Scientist: The target is a response regulator from Rhodobacterales: MKRSNTVLIIEEDASIRFMMREIARALDIKVETAGSSGEGLSWLRARPWHFAMLILNLDIRQSGDDDTVERIRDDQQAGVREIPIIGMMEKCQGPDSTAFTQLRVDSCLRKPVTPAELLALTDRYTSPLATSEP

The starting minibinder is: MIEEIVKEIIKEAKGSKKSLGEVAIDILKKYGIKISEQKKETLKKFPAEEVERMLEYFKYMDEEFLKKFLKAQ

Computed backbone of the complex, before any changes:
């Protein structure tokens, strides 16, 4: 299955969603921003191959009962289960393999996610359309 | 240069009856940085805490990108 090049972002803070959306637009990166895990999960399940990757605010887990990553990884649809997940956290623990193994995410970045970091992620997880080596 | 502009915005807002977003618009304009109407409305609309978060993002932009970001509709 081939994913399209749209990035899904789950972030409850409206200002962070606005900034990431506008940064992505300035970089010519397609994004869809959800304000809750439920909304984002609904979009992912409705179109499991539409998104190239998910950028997920992991600080939502501070409420204690949010298991969004686990619900994604246990989903019946391969397009949902296998999506690359990039965590965003105020205190990113870095490449601690124990924490990443327990969270089942592909990478973690400290907030705010910068324009350079967003561009680097899309270079890694999306397929450039009709590009050739100069 | 951008960190200095952000510091000036915060300092000027402390002495002003204008919102942080309105001060940001004034100071950015003082430095010749063009802002689209959509970005102006957002800066005026967001409470101070959200504008502070936007200003924090600006620190991670170079000047060329910030100008592109603020000018875009």
């Amino acid at each position: 299955m081939k994913r399209s090049n749209t990035v899904l972002i789950i972030e409850e803070d409206a200002s962070i969603r606005f900034m990431m959306r506008e940064i992505a637009r300035a970089l010519d990166i397609k994004v869809e921003t959800a304000g809750s895990s439920g909304e984002g999960l609904s979009w992912l399940r409705a179109r499991p191959w539409h998104f190239a990757m998910l950028i997920l605010n992991l600080d939502i887990r501070q409420s204690g009962d949010d298991d969004t990553v686990e619900r994604i990884r246990d989903d019946q649809q391969a397009g949902v289960r296998e999506i690359p997940i990039i965590g965003m956290m105020e205190k990113c623990q870095g490449p601690d393999s124990t924490a990443f193994t327990q969270l089942r995410v592909d990478s973690c970045l400290r907030k705010p996610v910068t324009p350079a970091e967003l561009l680097a992620l899309t270079d890694r997880y999306t397929s450039p359309l009709a590009t050739s080596e100069p | 240069m951008i960190e200095e502009i952000v510091k000036e915005i915060i300092k000027e807002a402390k002495g002003s009856k204008k919102s942080l977003g309105e001060v940001a618009i004034d100071i950015l304009k003082k430095y010749g940085i063009k802002i689209s109407e959509q970005k102006k409305e957002t800066l005026k609309k967001f409470p101070a805490e959200e504008v502070e978060r936007m200003l924090e993002y600006f620190k991670y932009m170079d000047e060329e990108f910030l100008k592109k970001f603020l000018k875009a509709q």

All structures and binding effects here are inferred by computation, not observed.

What happens with M54→D/F65→W in the binder?

Colleague: M54, in helix 4, rests against the target's F18 and M19, and F65, in helix 5, against its I23, A26, L27 and P115. The calculation strongly disfavors the pair and finds no reliable binding pose. Burying a charge at 54 is probably costly, and tryptophan may crowd its site, but the effects can't be separated.

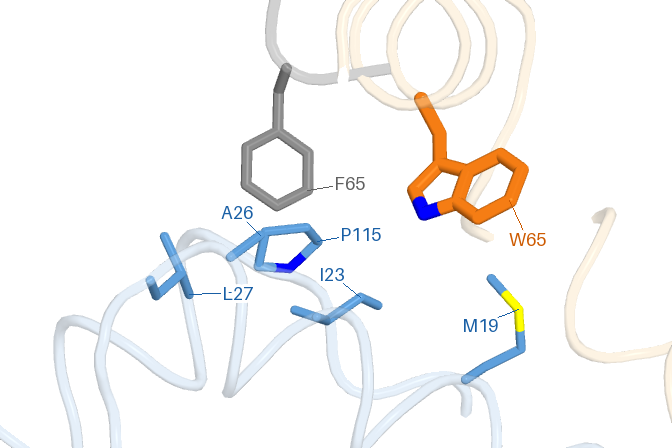
F65→W overlaid on the earlier pose, with the old side chain gray, the new one orange, and target M19, I23, A26, L27 and P115 blue. Here and below, any dashes link polar atoms that lie close in one sampled model; some don't hold up in repeat predictions, and the text doesn't count them.

Scientist: What about M54→L alone?

Colleague: The methionine spans target F18 and M19, and this swap is strongly disfavored. Leucine keeps M19 but loses F18, perhaps because its branched chain has less reach. New contacts from binder Y57 to target V113, including a backbone hydrogen bond, and from binder M61 to target P115 don't compensate.

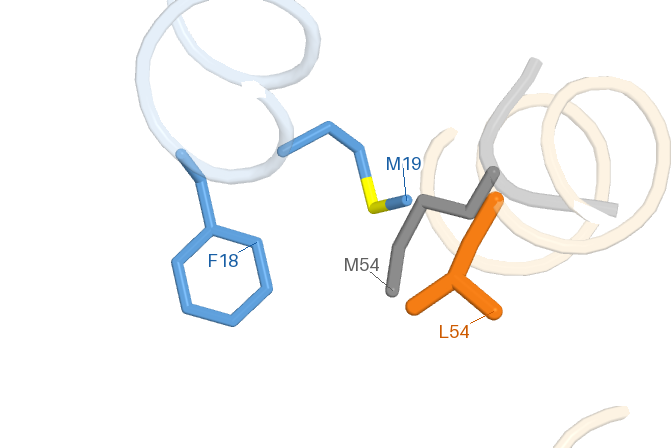
M54→L beside target F18 and M19.

Scientist: And F58→M/F65→Y?

Colleague: F58, in helix 4, touches target M19, while F65 covers the patch around target I23 and L27. The design is heavily disfavored, with no dependable pose. Either losing the ring at 58 or bringing a hydroxyl into a nonpolar patch could be responsible.

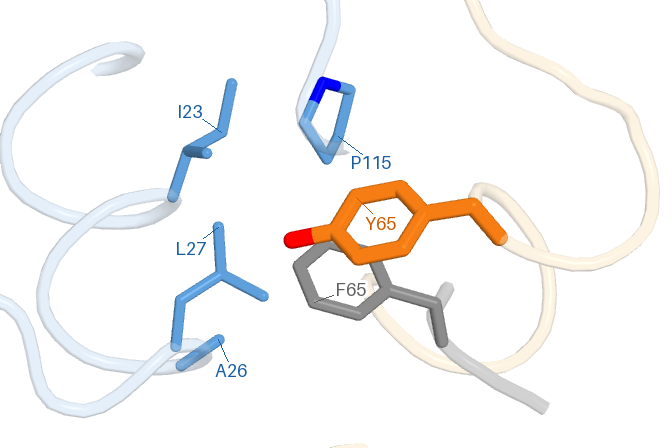
F65→Y with target I23, A26, L27 and P115.

Scientist: How does F65→M fare?

Colleague: It replaces the ring lying on target I23, A26, L27 and P115, and the calculation strongly disfavors it. Methionine reaches the same residues, though binder F69 loses target I23 and binder E50 gains a hydrogen bond to target S15. A flexible chain may fill this patch less well than a flat, rigid ring.

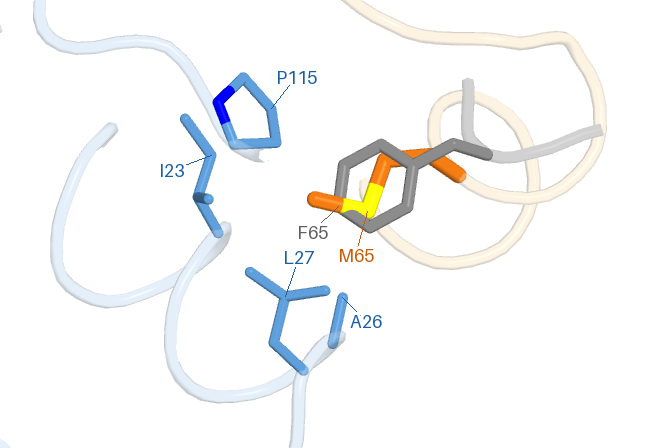
F65→M against target I23, A26, L27 and P115.

Scientist: What comes of M61→I/Q73→Y?

Colleague: Both lie in loops: M61 touches target I23, and the backbone of Q73 hydrogen-bonds to target R25. Together the swaps are sharply disfavored, and the binder can't be placed with confidence. Isoleucine's branching near the backbone may fit poorly, but the tyrosine could also be to blame.

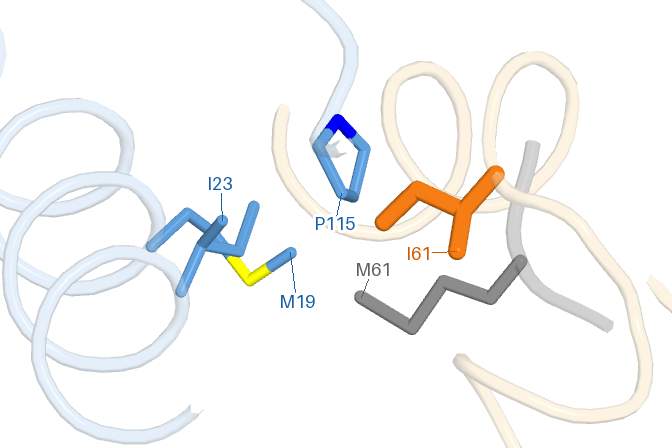
M61→I near target M19, I23 and P115.

Scientist: And F65→N?

Colleague: This again replaces the ring on target I23, A26, L27 and P115. It is strongly disfavored, and no trustworthy pose emerges. A small polar amide is presumably a poor cover for that hydrophobic surface.

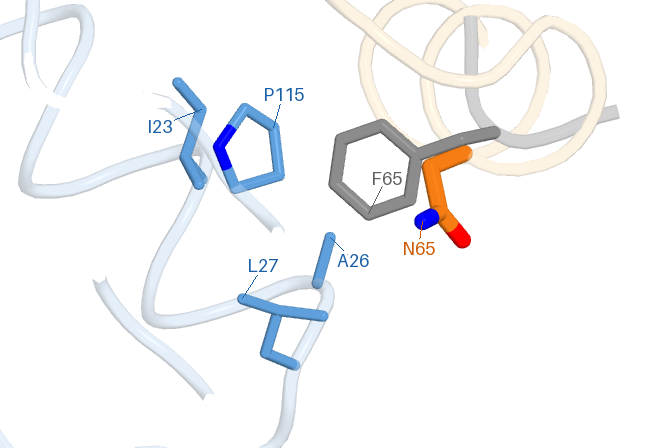
F65→N overlaid on the earlier pose, with target I23, A26, L27 and P115.

Scientist: What does Q38→Y do?

Colleague: Q38, in helix 3, leans on target F18. The swap is favored by the calculation, so this design replaces the starting one as the incumbent. Tyrosine touches the same residue, and its aromatic ring probably suits F18 better than glutamine's amide does.

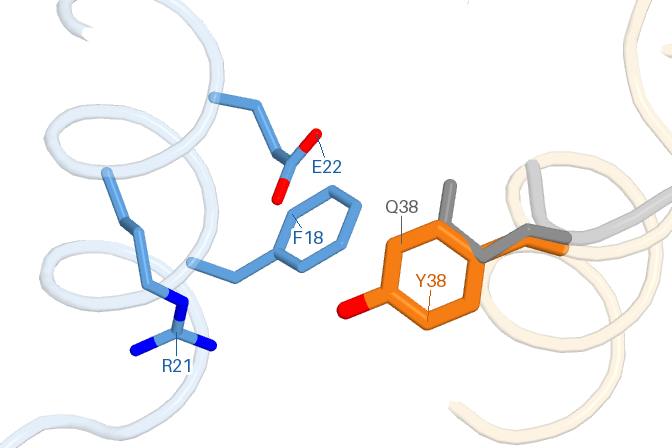
Q38→Y with target F18, R21 and E22.

Scientist: With Y38 carried forward, what about F46→L?

Colleague: F46 lies in a loop, against target S15 and F18. The design is disfavored. Leucine keeps F18 but loses S15. Binder Y38 and K39 also leave F18, with Y38 now hydrogen-bonding to target E22. Binder F58 loses target M19, while binder A72 gains target A26. The larger ring may help hold the binder's seating around F18.

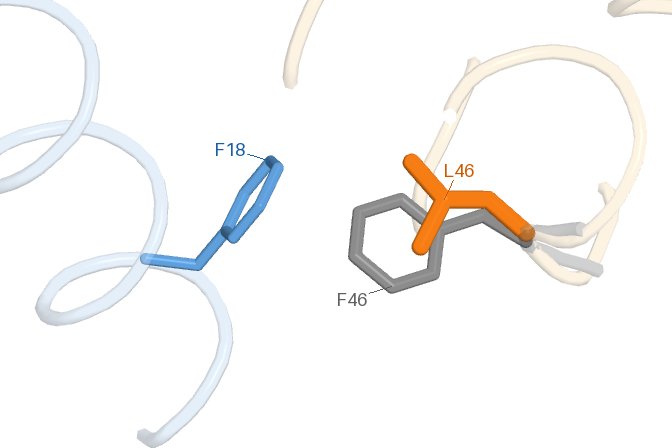
F46→L beside target F18, with the old binder overlaid on the new pose.

Scientist: And M61→R?

Colleague: M61 sits against target I23. The calculation strongly disfavors arginine here and settles on no clear pose. The likely trouble is a charged group in hydrophobic surroundings.

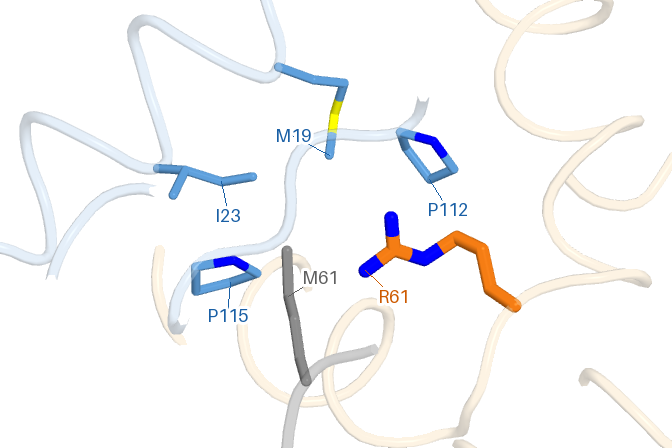
M61→R overlaid on the earlier pose, near target M19, I23, P112 and P115.

Scientist: How about Y38→R/K39→R?

Colleague: Both helix 3 residues touch target F18, and K39 also forms a salt bridge with target E22 while lying near the like-charged R25. The pair is disfavored. R39 keeps the salt bridge, but neither arginine holds F18, and R38 has no lasting target contact. Binder Y57 and M61 gain contacts elsewhere, while E50, F58 and K68 lose some. Uncovering F18 is a plausible cost, though neither swap is isolated.

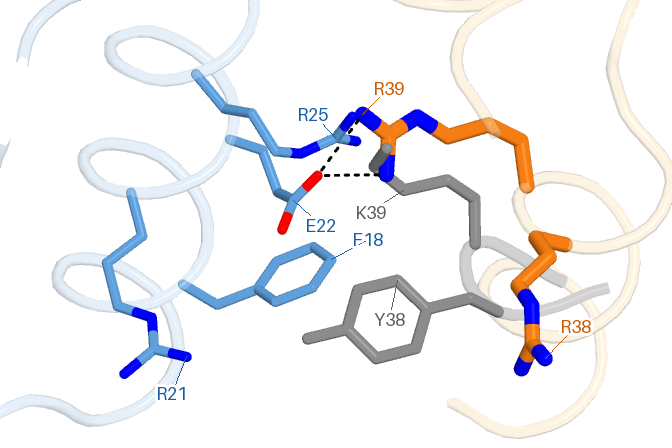
Y38→R/K39→R with target F18, R21, E22 and R25.

Scientist: What happens with T42→I/Y57→L?

Colleague: T42, in helix 3, meets target F18, and Y57, in helix 4, stretches across target M19, I23 and P112. This design is heavily disfavored and has no reliable pose. Leucine may be too short to span the target's helix and loop, although isoleucine at 42 could contribute.

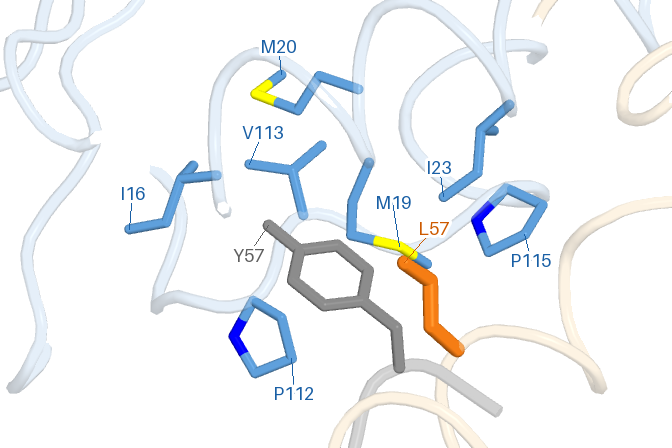
Y57→L overlaid on the earlier pose, among target residues including I16, M19, I23 and P112.

Scientist: And F46→D?

Colleague: That replaces the loop's ring on target S15 and F18. The calculation strongly disfavors it, leaving the pose uncertain. Leucine at least offers F18 a nonpolar surface, whereas aspartate brings a charge, which may explain the larger penalty.

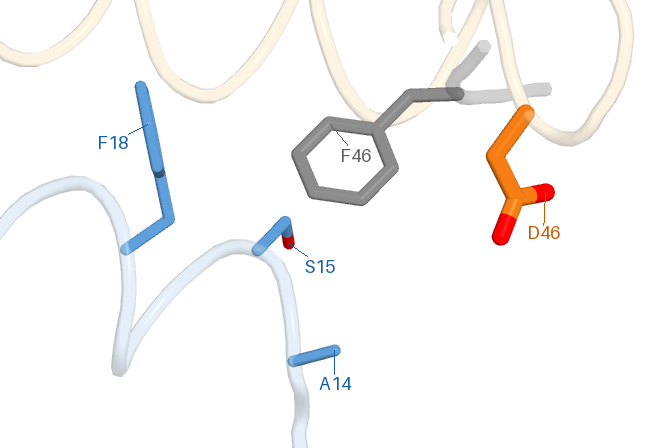
F46→D overlaid on the earlier pose, with target A14, S15 and F18.

Scientist: What does M54→L do with Y38 present?

Colleague: M54 still contacts target F18 and M19, and the swap is again strongly disfavored. Leucine retains only M19. Binder R53 also loses its hydrogen bond to target S15, and binder K68 its packing against target A26. Losing F18 in both backgrounds suggests that methionine's reach matters.

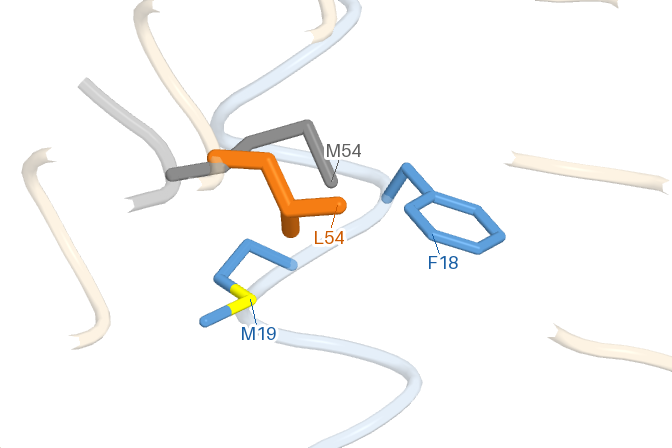
M54→L next to target F18 and M19.

Scientist: How about E3→K/Y60→N?

Colleague: E3, in helix 1, has no persistent target contact, while Y60, in helix 4, lies on target P112 and T114. The calculation favors the pair, making this the incumbent. K3 stays off the interface, and N60 keeps the tyrosine's partners. Binder Y57 gains target V113 and binder M61 gains target P115, while binder R53 loses its hydrogen bond to target S15. A smaller residue at 60 may let its neighbors settle closer, but the charge reversal at 3 could matter too.

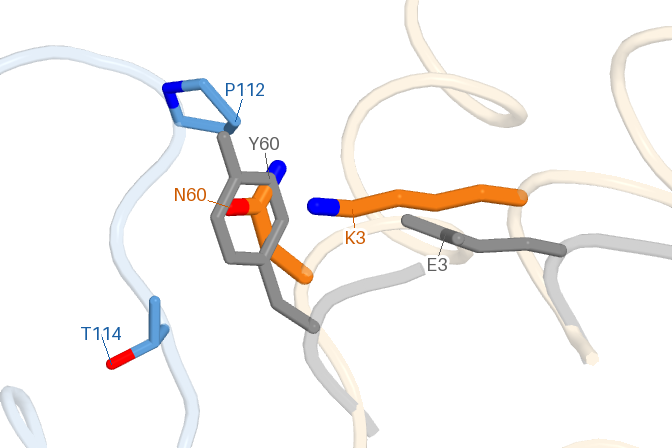
E3→K/Y60→N, with target P112 and T114.

Scientist: Building on K3, Y38 and N60, what about P47→G?

Colleague: P47 is a loop residue with no regular contact with the target. The swap is strongly disfavored. Glycine makes none either, but binder Y38 loses target F18 and binder N60 loses target P112. Binder L43 and A72 pick up target F18 and A26, respectively, and binder E50 is no longer near target D13. The effect looks indirect: proline may stiffen the loop that carries F46.

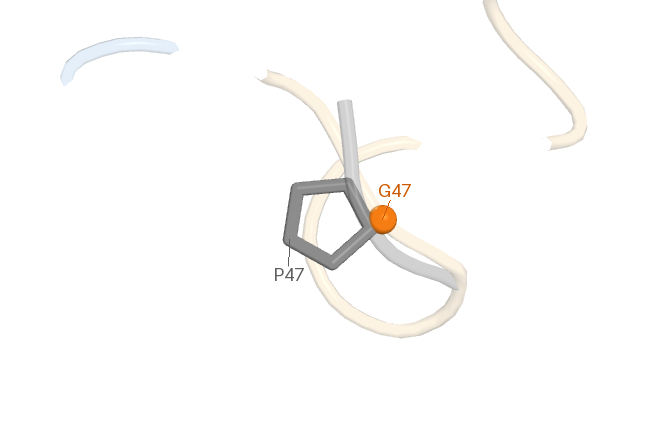
P47→G, with no target residue close enough to draw.

Scientist: And T42→L/R53→I?

Colleague: T42 touches target F18. R53, in helix 4, lies against target D13 and I16 and forms a salt bridge with D13. The calculation strongly disfavors this design. L42 keeps F18, but I53 only grazes D13, S15 and I16. Binder F46 loses target A14 and S15, and binder M54 loses S15 too. The missing salt bridge is a likely cause, though the leucine may share the blame.

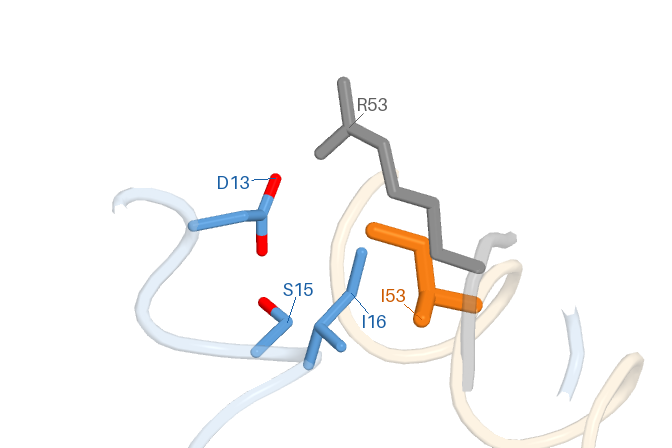
R53→I with target D13, S15 and I16.

Scientist: What comes of E64→K?

Colleague: E64, in helix 5, has no stable partner on the target. The swap is neither favored nor disfavored to any clear degree, so the incumbent stays. Lysine finds no partner either, which suggests that this charge matters little.

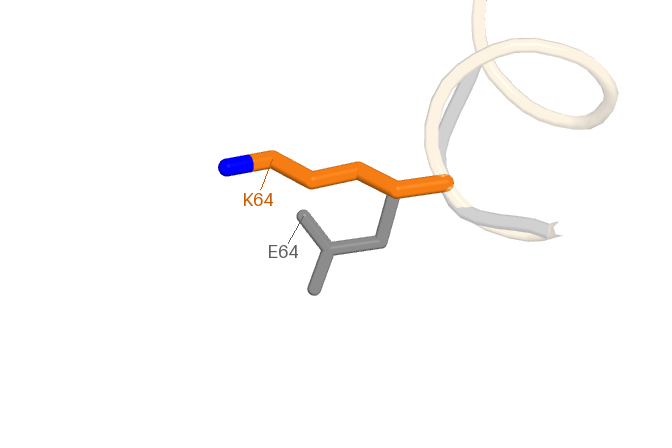
E64→K, with no target residue near enough to show.

Scientist: Which design comes out best overall?

Colleague: The one carrying E3→K/Q38→Y/Y60→N, which is favored over the start and has a confidently predicted interface: MIKEIVKEIIKEAKGSKKSLGEVAIDILKKYGIKISEYKKETLKKFPAEEVERMLEYFKNMDEEFLKKFLKAQ

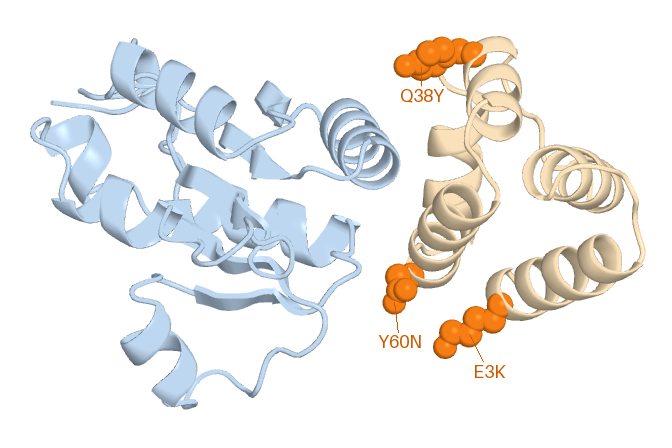
The whole final complex, with the target pale blue, the binder pale orange, and side chains that differ from the start as orange spheres.

Scientist: So what does this target want from a binder?

Colleague: The predictions favor closely fitted nonpolar cover for the target's helix from F18 to L27. Around target F18, that means aromatic rings at binder positions 38 and 46 and methionine at 54. Around target I23 and P115, it means methionine at 61 and phenylalanine at 65. Binder T42, Y57, F58 and F69 complete that surface, though no swap tests them individually.

At the edges, the favored designs keep salt bridges from binder K39 to target E22 and from binder R53 to target D13. Asparagine at 60 is favored in company with lysine at 3, and proline is preferred to glycine at 47. The predictions argue against charged or small polar side chains on the hydrophobic patches, and against treating nonpolar residues as interchangeable: even leucine at 46 or 54, or methionine at 65, is expected to weaken binding.